Client: The target is a DUF424 domain-containing protein from Methanosarcinaceae.

Target sequence: MYLKIYKNGGHVLVAACDKEVLGKALKHGNSVVEINEAFYGEELASEEELQKALEEATTANLFGEKTIKCAIKCGLIDPDSVIVIDCVPHAQAFRV

Starting nanobody: QVQLQESGGGLVQAGGSLRLSCTTSGFTSINSINSWFRQAPGEEREFVGAISNLSGNTDYADSVKGRFTISRDNAKNTFYLQMNSLKTEDTAVYYCAKLVIGGRGPGYGFEYYWGQGTQVTVSS

The predicted pose of the binder on its target:
Amino acid sequence: MYLKIYKNGGHVLVAACDKEVLGKALKHGNSVVEINEAFYGEELASEEELQKALEEATTANLFGEKTIKCAIKCGLIDPDSVIVIDCVPHAQAFRV
Amino acid sequence: QVQLQESGGGLVQAGGSLRLSCTTSGFTSINSINSWFRQAPGEEREFVGAISNLSGNTDYADSVKGRFTISRDNAKNTFYLQMNSLKTEDTAVYYCAKLVIGGRGPGYGFEYYWGQGTQVTVSS
Repeated sequence: MYLKIYKNGGHVLVAACDKEVLGKALKHGNSVVEINEAFYGEELASEEELQKALEEATTANLFGEKTIKCAIKCGLIDPDSVIVIDCVPHAQAFRV
Repeated sequence: QVQLQESGGGLVQAGGSLRLSCTTSGFTSINSINSWFRQAPGEEREFVGAISNLSGNTDYADSVKGRFTISRDNAKNTFYLQMNSLKTEDTAVYYCAKLVIGGRGPGYGFEYYWGQGTQVTVSS
């Protein structure tokens, strides 16, 4: 999985996606969501590294089946909250 | 220029309801989180709840769960806070905010944009 962590003003964003979805442009209605390399990163991470990052996140932006299964395992994502955009699973998490 | 503007604030009796609106303009990214925060005098700004623009999934602070509901109408570029069973402790200035993923470009990650606030006063 690809993983990149952003910190700004006490907020921690975890951006993660499956290896095979990086660089794709996903259609969502009349709009496009780009899984761009600069935002999601070029560095591969293990499942354990993703889990540790998600535990500290105030928000998460996740694409791909493997990435989302990992987030469900660690209790961050409710399976019922997952949507599919252009055949790619997507979920977001927010911390209260 | 991006903008957020709250409306619908006012005075209401305890047990009553209000609906706040946040109208947005100038945003081009749909990868965003629409949020409500509130701030009472002498207190820090506190998270109330959020809705994902892409998925429509919501999350709420424990103090408002079951009483407040966030929704969105993307065709109108507007999101809402429905407040039911209001209590005097809900009295605050309510702010809408939009967290935009990848705001200024790939190197920035994310950016929050804020409205000016609307007063909600709950009387006993």

Consultant: All structures and outcomes here are predictions, with no binding measurements behind them.

Client: The first variant makes L54F and D59K in the nanobody. Leu54 touches target His28, Val33 and His90, and Asp59 touches target Phe94. How does it fare?

Consultant: It ranks far worse, so the start remains the template. No reliable pose emerges, leaving the responsible substitution unclear.

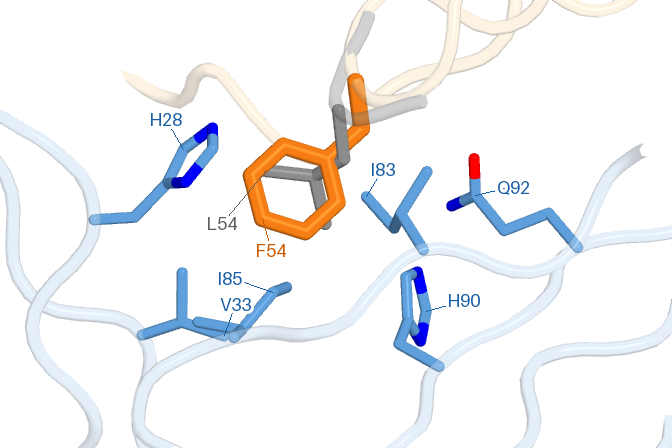
L54F is shown near target His28, Val33 and His90, with the old side chain gray, the new one orange and target residues blue. Throughout, dashed lines are the polar contacts of just the one model drawn; a bond that most other predictions lack is treated as absent in the text.

Client: What about S52I with L54I? Ser52 hydrogen-bonds to target Gln92 and touches Phe94, while Leu54 has those same three partners.

Consultant: The ranking is about level, and the template stays. Ile52 touches both target residues without the hydrogen bond. Ile54 trades target His90 for Ile85, and its backbone bonds to His28. Gains and losses may cancel.

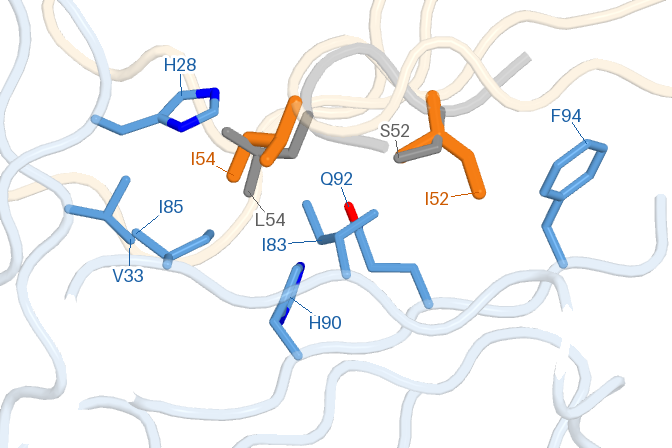
S52I and L54I appear with target His28, Ile85, Gln92 and Phe94.

Client: And N31R with S55W? Asn31 in CDR1 hydrogen-bonds to target Asn61, and Ser55 in CDR2 rests against target Ile83.

Consultant: This variant is far inferior by the score and cannot be placed confidently. Either large side chain might crowd the interface.

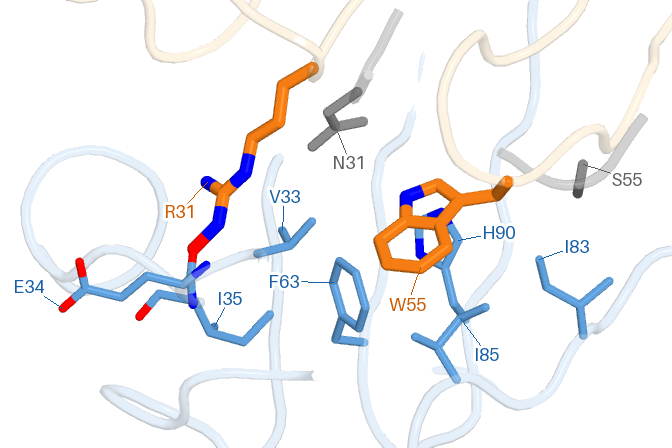
N31R and S55W appear with target Val33, Phe63, Ile83 and His90.

Client: How about S52Y with Y112F? Ser52 meets target Gln92 and Phe94, and Tyr112 in CDR3 meets target His11.

Consultant: It ranks far better and becomes the template. Tyr52 lies along target strand residues Gln92, Ala93 and Phe94, bonding to the Phe94 backbone. Phe112 keeps target His11 and also reaches Phe94, as does the binder's framework Phe47. Aromatic packing around Phe94 probably helps, though neither substitution is isolated.

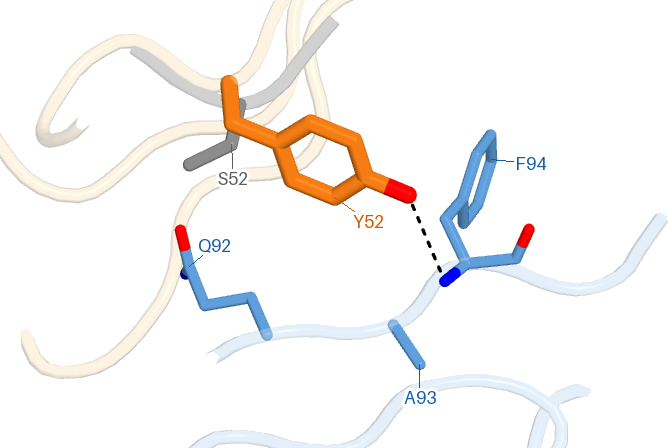
S52Y is shown beside target Gln92, Ala93 and Phe94.

Client: What follows from Y52F with R104V? Tyr52 holds that strand, while Arg104 in CDR3 has no lasting target contact.

Consultant: The pair is superior by the score and carries forward. Phe52 keeps the packing without the hydrogen bond, suggesting the hydroxyl is dispensable. Val104 has no steady partner either, so the contacts leave the gain unexplained.

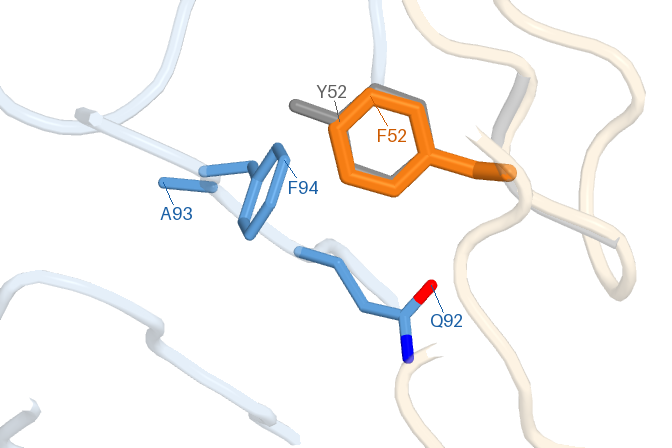
Y52F is shown beside target Gln92, Ala93 and Phe94.

Client: And I33Y with I101T? Ile33 touches target Phe94, and Ile101 touches target Leu13, Phe39 and Asn61.

Consultant: That ranks far worse. Tyr33 still meets Phe94, but Thr101 keeps only Phe39, the pose shifts, and binder Asn31 loses a hydrogen bond to target Gln92. Added bulk at 33 or reduced hydrophobic surface at 101 could be responsible.

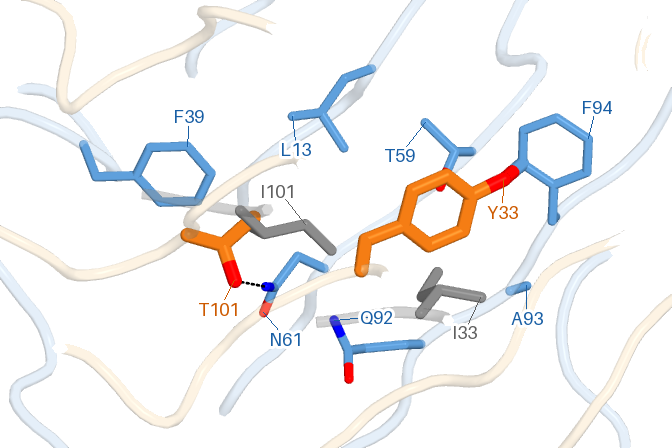
I33Y and I101T appear with target Leu13, Phe39, Asn61 and Phe94.

Client: What does G103Q do? Gly103 in CDR3 makes no persistent target contact.

Consultant: It ranks better, giving a new template. Gln103 has no persistent contact either, but binder Tyr108 now hydrogen-bonds to target Asn36 and packs against Asn36 and Phe39. Replacing a flexible glycine may settle the loop in a useful shape.

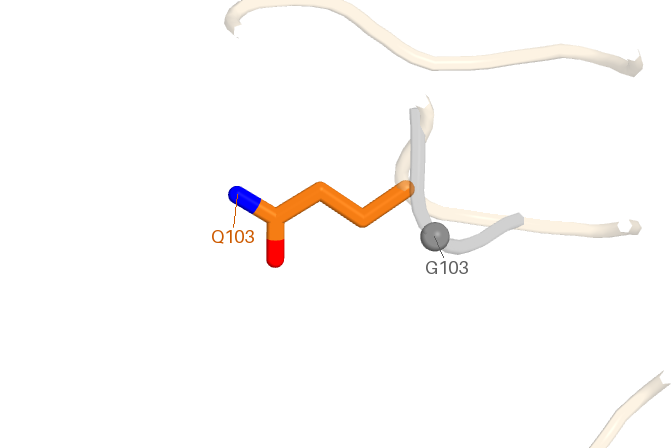
G103Q is shown with no target residue close enough to draw.

Client: What about F52S with L99M? Phe52 covers target Gln92, Ala93 and Phe94, and Leu99 touches target Thr59 and Phe94.

Consultant: By the score, it is inferior. Ser52 bonds to Gln92 and still touches Phe94, while Met99 trades Phe94 for target Leu13. Binder Phe47 and Phe112 also leave Phe94, which suggests a loosened aromatic cluster.

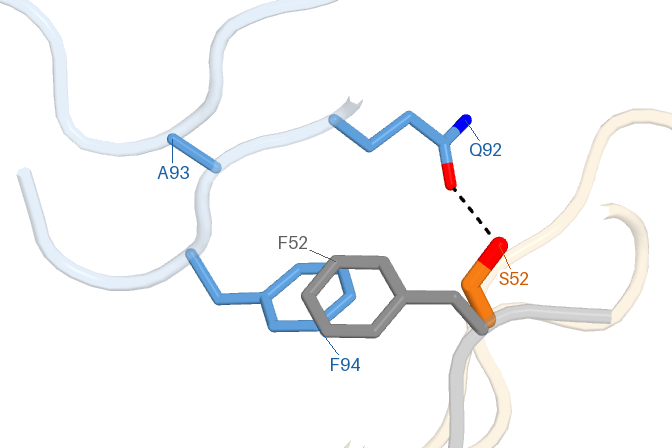
F52S is shown beside target Gln92, Ala93 and Phe94.

Client: And F110Q? Phe110 in CDR3 spans target Tyr6, Lys7, Asn8, His11 and Leu13.

Consultant: It roughly ties, so the template keeps Phe110. Gln110 retains Leu13 and hydrogen-bonds to target Thr59, while binder Ile101 and Tyr108 pick up target Leu13 and Tyr6, respectively. These contacts may compensate for the missing ring.

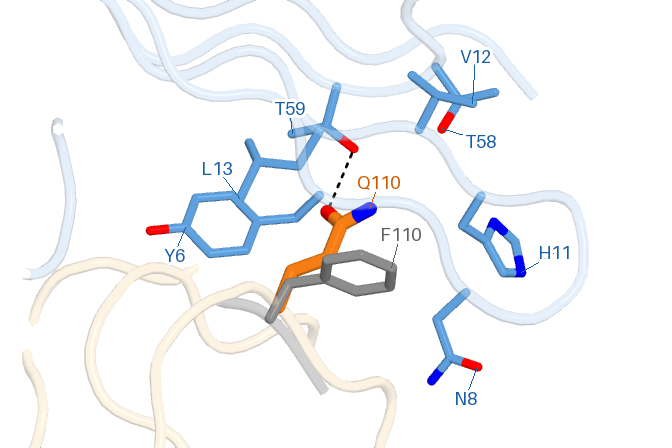
F110Q appears with target Tyr6, His11, Leu13 and Thr59.

Client: How does S55Q fare, given that Ser55 sits against target Ile83?

Consultant: It ranks far worse. Gln55 keeps Ile83 and bonds to target Gln92 and the Ser81 backbone. However, binder Asn57 loses its own bond to that backbone, and Asn31 loses its bond to target Asn61. The longer side chain seems to disrupt an existing network.

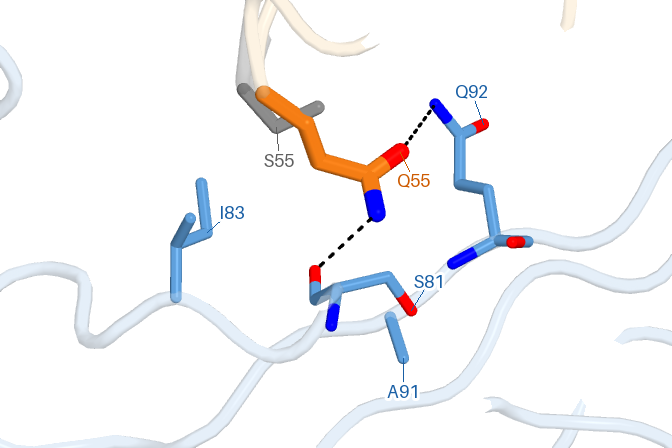
S55Q appears with target Ser81, Ile83 and Gln92.

Client: What about Y108A with F112L? Tyr108 bonds to target Asn36 and touches helix residues Ala38 and Phe39. Phe112 touches target His11 and Phe94.

Consultant: The variant ranks worse. Ala108 only grazes target Tyr6, and Leu112 keeps just His11. The smaller side chains probably lack reach, though their effects cannot be separated.

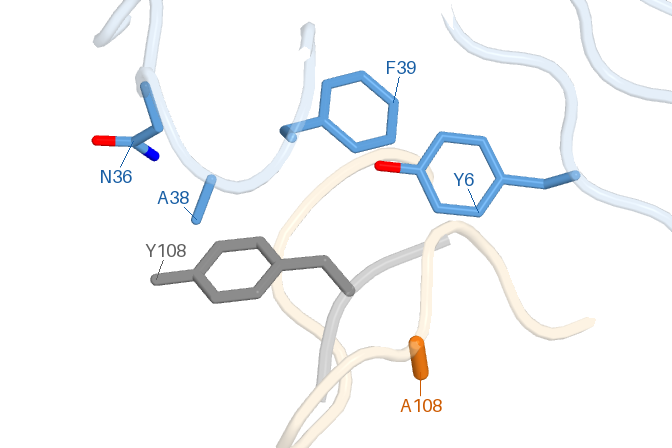
Y108A appears with target Tyr6, Asn36, Ala38 and Phe39.

Client: And F52T with I101D? Phe52 lies along target Gln92 to Phe94, and Ile101 meets target Phe39 and Asn61.

Consultant: It is far inferior by the score. Thr52 has no stable target contact. Asp101 keeps both partners and bonds to Asn61, but binder Asn31 loses its bond there. Removing the ring and placing a charge beside Phe39 may both cost.

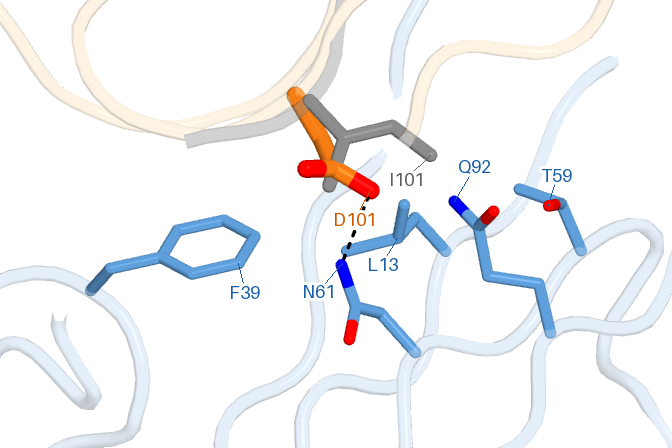
I101D appears with target Leu13, Phe39 and Asn61.

Client: What of N31D with S55F? Asn31 bonds to target Asn61 and Gln92, and Ser55 touches target Ile83.

Consultant: Together they rank far worse. Asp31 only brushes its partners, perhaps because its side chain lacks asparagine's hydrogen-bond donor. Phe55 keeps Ile83, but binder Asn57 loses its bond to target Ser81, as it does with Gln55.

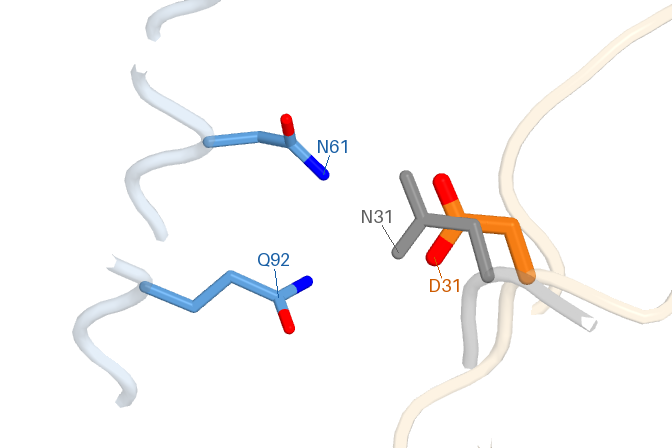
N31D is shown beside target Asn61 and Gln92.

Client: What does F52S do alone, replacing the ring on target Gln92, Ala93 and Phe94?

Consultant: The result is far inferior by the score. Ser52 bonds to Gln92 and touches Phe94, yet binder Phe47, Leu99 and Phe112 all lose Phe94. This isolates position 52 and suggests that its ring organizes the surrounding packing.

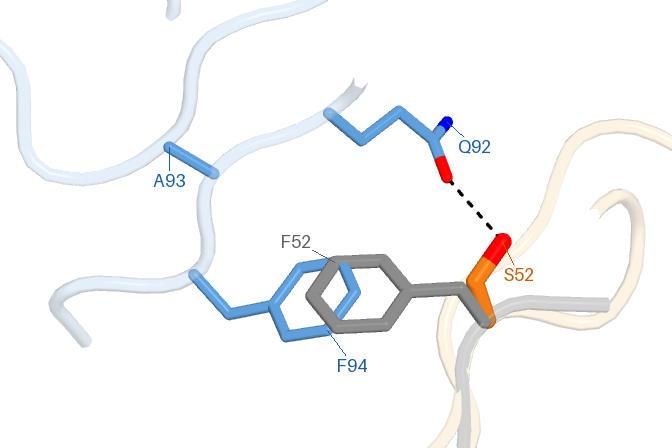
F52S appears with target Gln92, Ala93 and Phe94.

Client: And G102W? Gly102 in CDR3 only skims target Phe39.

Consultant: It ranks worse. Trp102 still only skims Phe39, while binder Ile30 loses target Ser31 and Val33, and binder Tyr108 loses its bond to target Asn36. The bulk may disturb the fit, despite some new contacts elsewhere in CDR3.

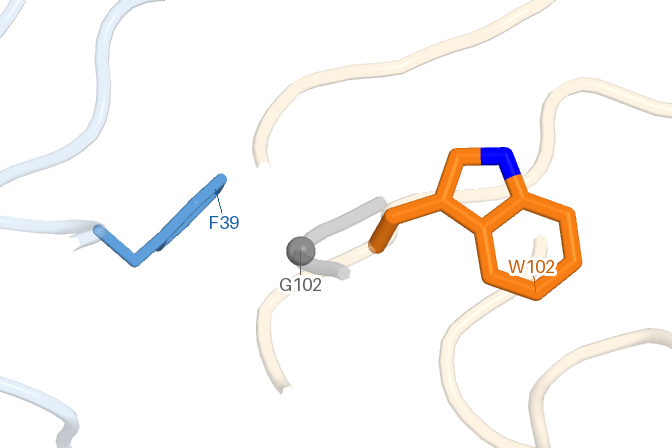
G102W is shown beside target Phe39.

Client: How about I33W with F110W? Ile33 touches target Phe94, and Phe110 covers target Tyr6, Lys7, Asn8, His11 and Leu13.

Consultant: That pair ranks far worse. Trp33 keeps Phe94, and Trp110 trades Lys7 for target Phe39. Binder Phe37 loses target Val96, and binder Ala50 loses Phe94. The Tyr33 variant shares both losses, hinting at crowding at 33, though neither variant isolates it.

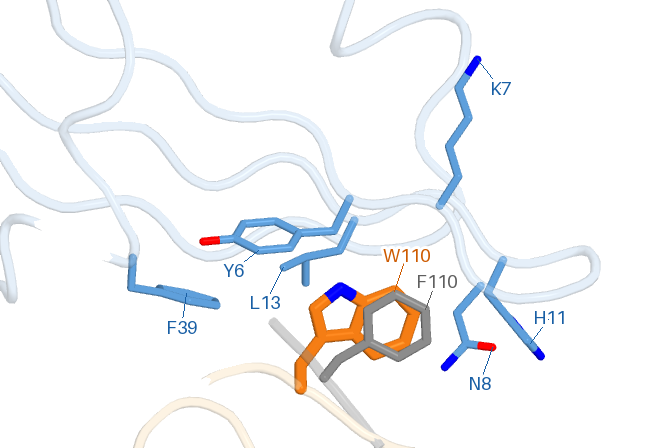
F110W appears with target Tyr6, His11, Leu13 and Phe39.

Client: And L54T? Leu54 touches target His90, and its backbone bonds to target His28.

Consultant: It is inferior by the score. Thr54 keeps the backbone bond and adds a bond to target Gln92, but loses His90. The polar contact apparently cannot replace the hydrophobic packing.

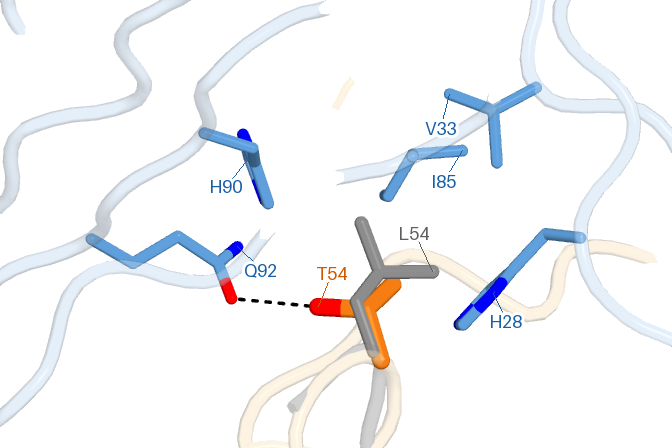
L54T appears with target His28, His90 and Gln92.

Client: Which design ranks best overall?

Consultant: The template carrying S52F, G103Q, R104V and Y112F ranks far better than the start, with a confidently predicted interface.

Its sequence is: QVQLQESGGGLVQAGGSLRLSCTTSGFTSINSINSWFRQAPGEEREFVGAIFNLSGNTDYADSVKGRFTISRDNAKNTFYLQMNSLKTEDTAVYYCAKLVIGQVGPGYGFEFYWGQGTQVTVSS

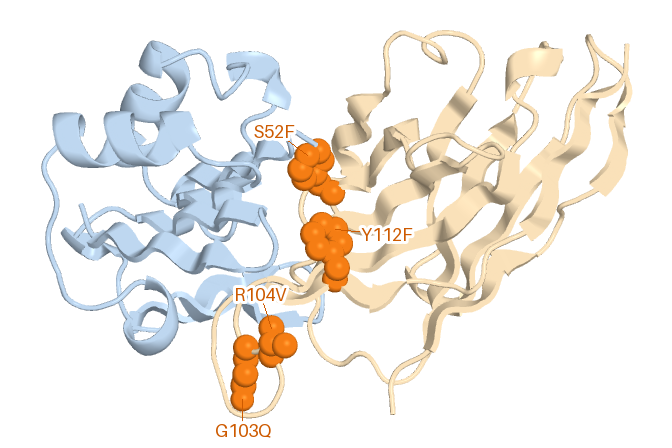
The whole complex shows the target in pale blue and the binder in pale orange, with side chains that differ from the start as orange spheres.

Client: What does this target want from a binder?

Consultant: The predictions favor a hydrophobic enclosure for target Phe94, with an aromatic ring at binder position 52 supported by Ile33, Phe47, Ala50, Leu99 and Phe112. They also favor keeping the binder's hydrogen bonds: Asn31 to target Asn61 and Gln92, Asn57 to the target Ser81 backbone, and Tyr108 to target Asn36, which binder Gln103 may assist.

Elsewhere on the binder, they lean toward a small serine at 55, aliphatic side chains at 54 and 101, and glycine at 102, while 110 accepts phenylalanine or glutamine. They disfavor serine at 52, threonine at 54, glutamine at 55 and tryptophan at 102. Large rings at 33 and charges at 31 or 101 also look unfavorable, though that evidence comes only from paired substitutions.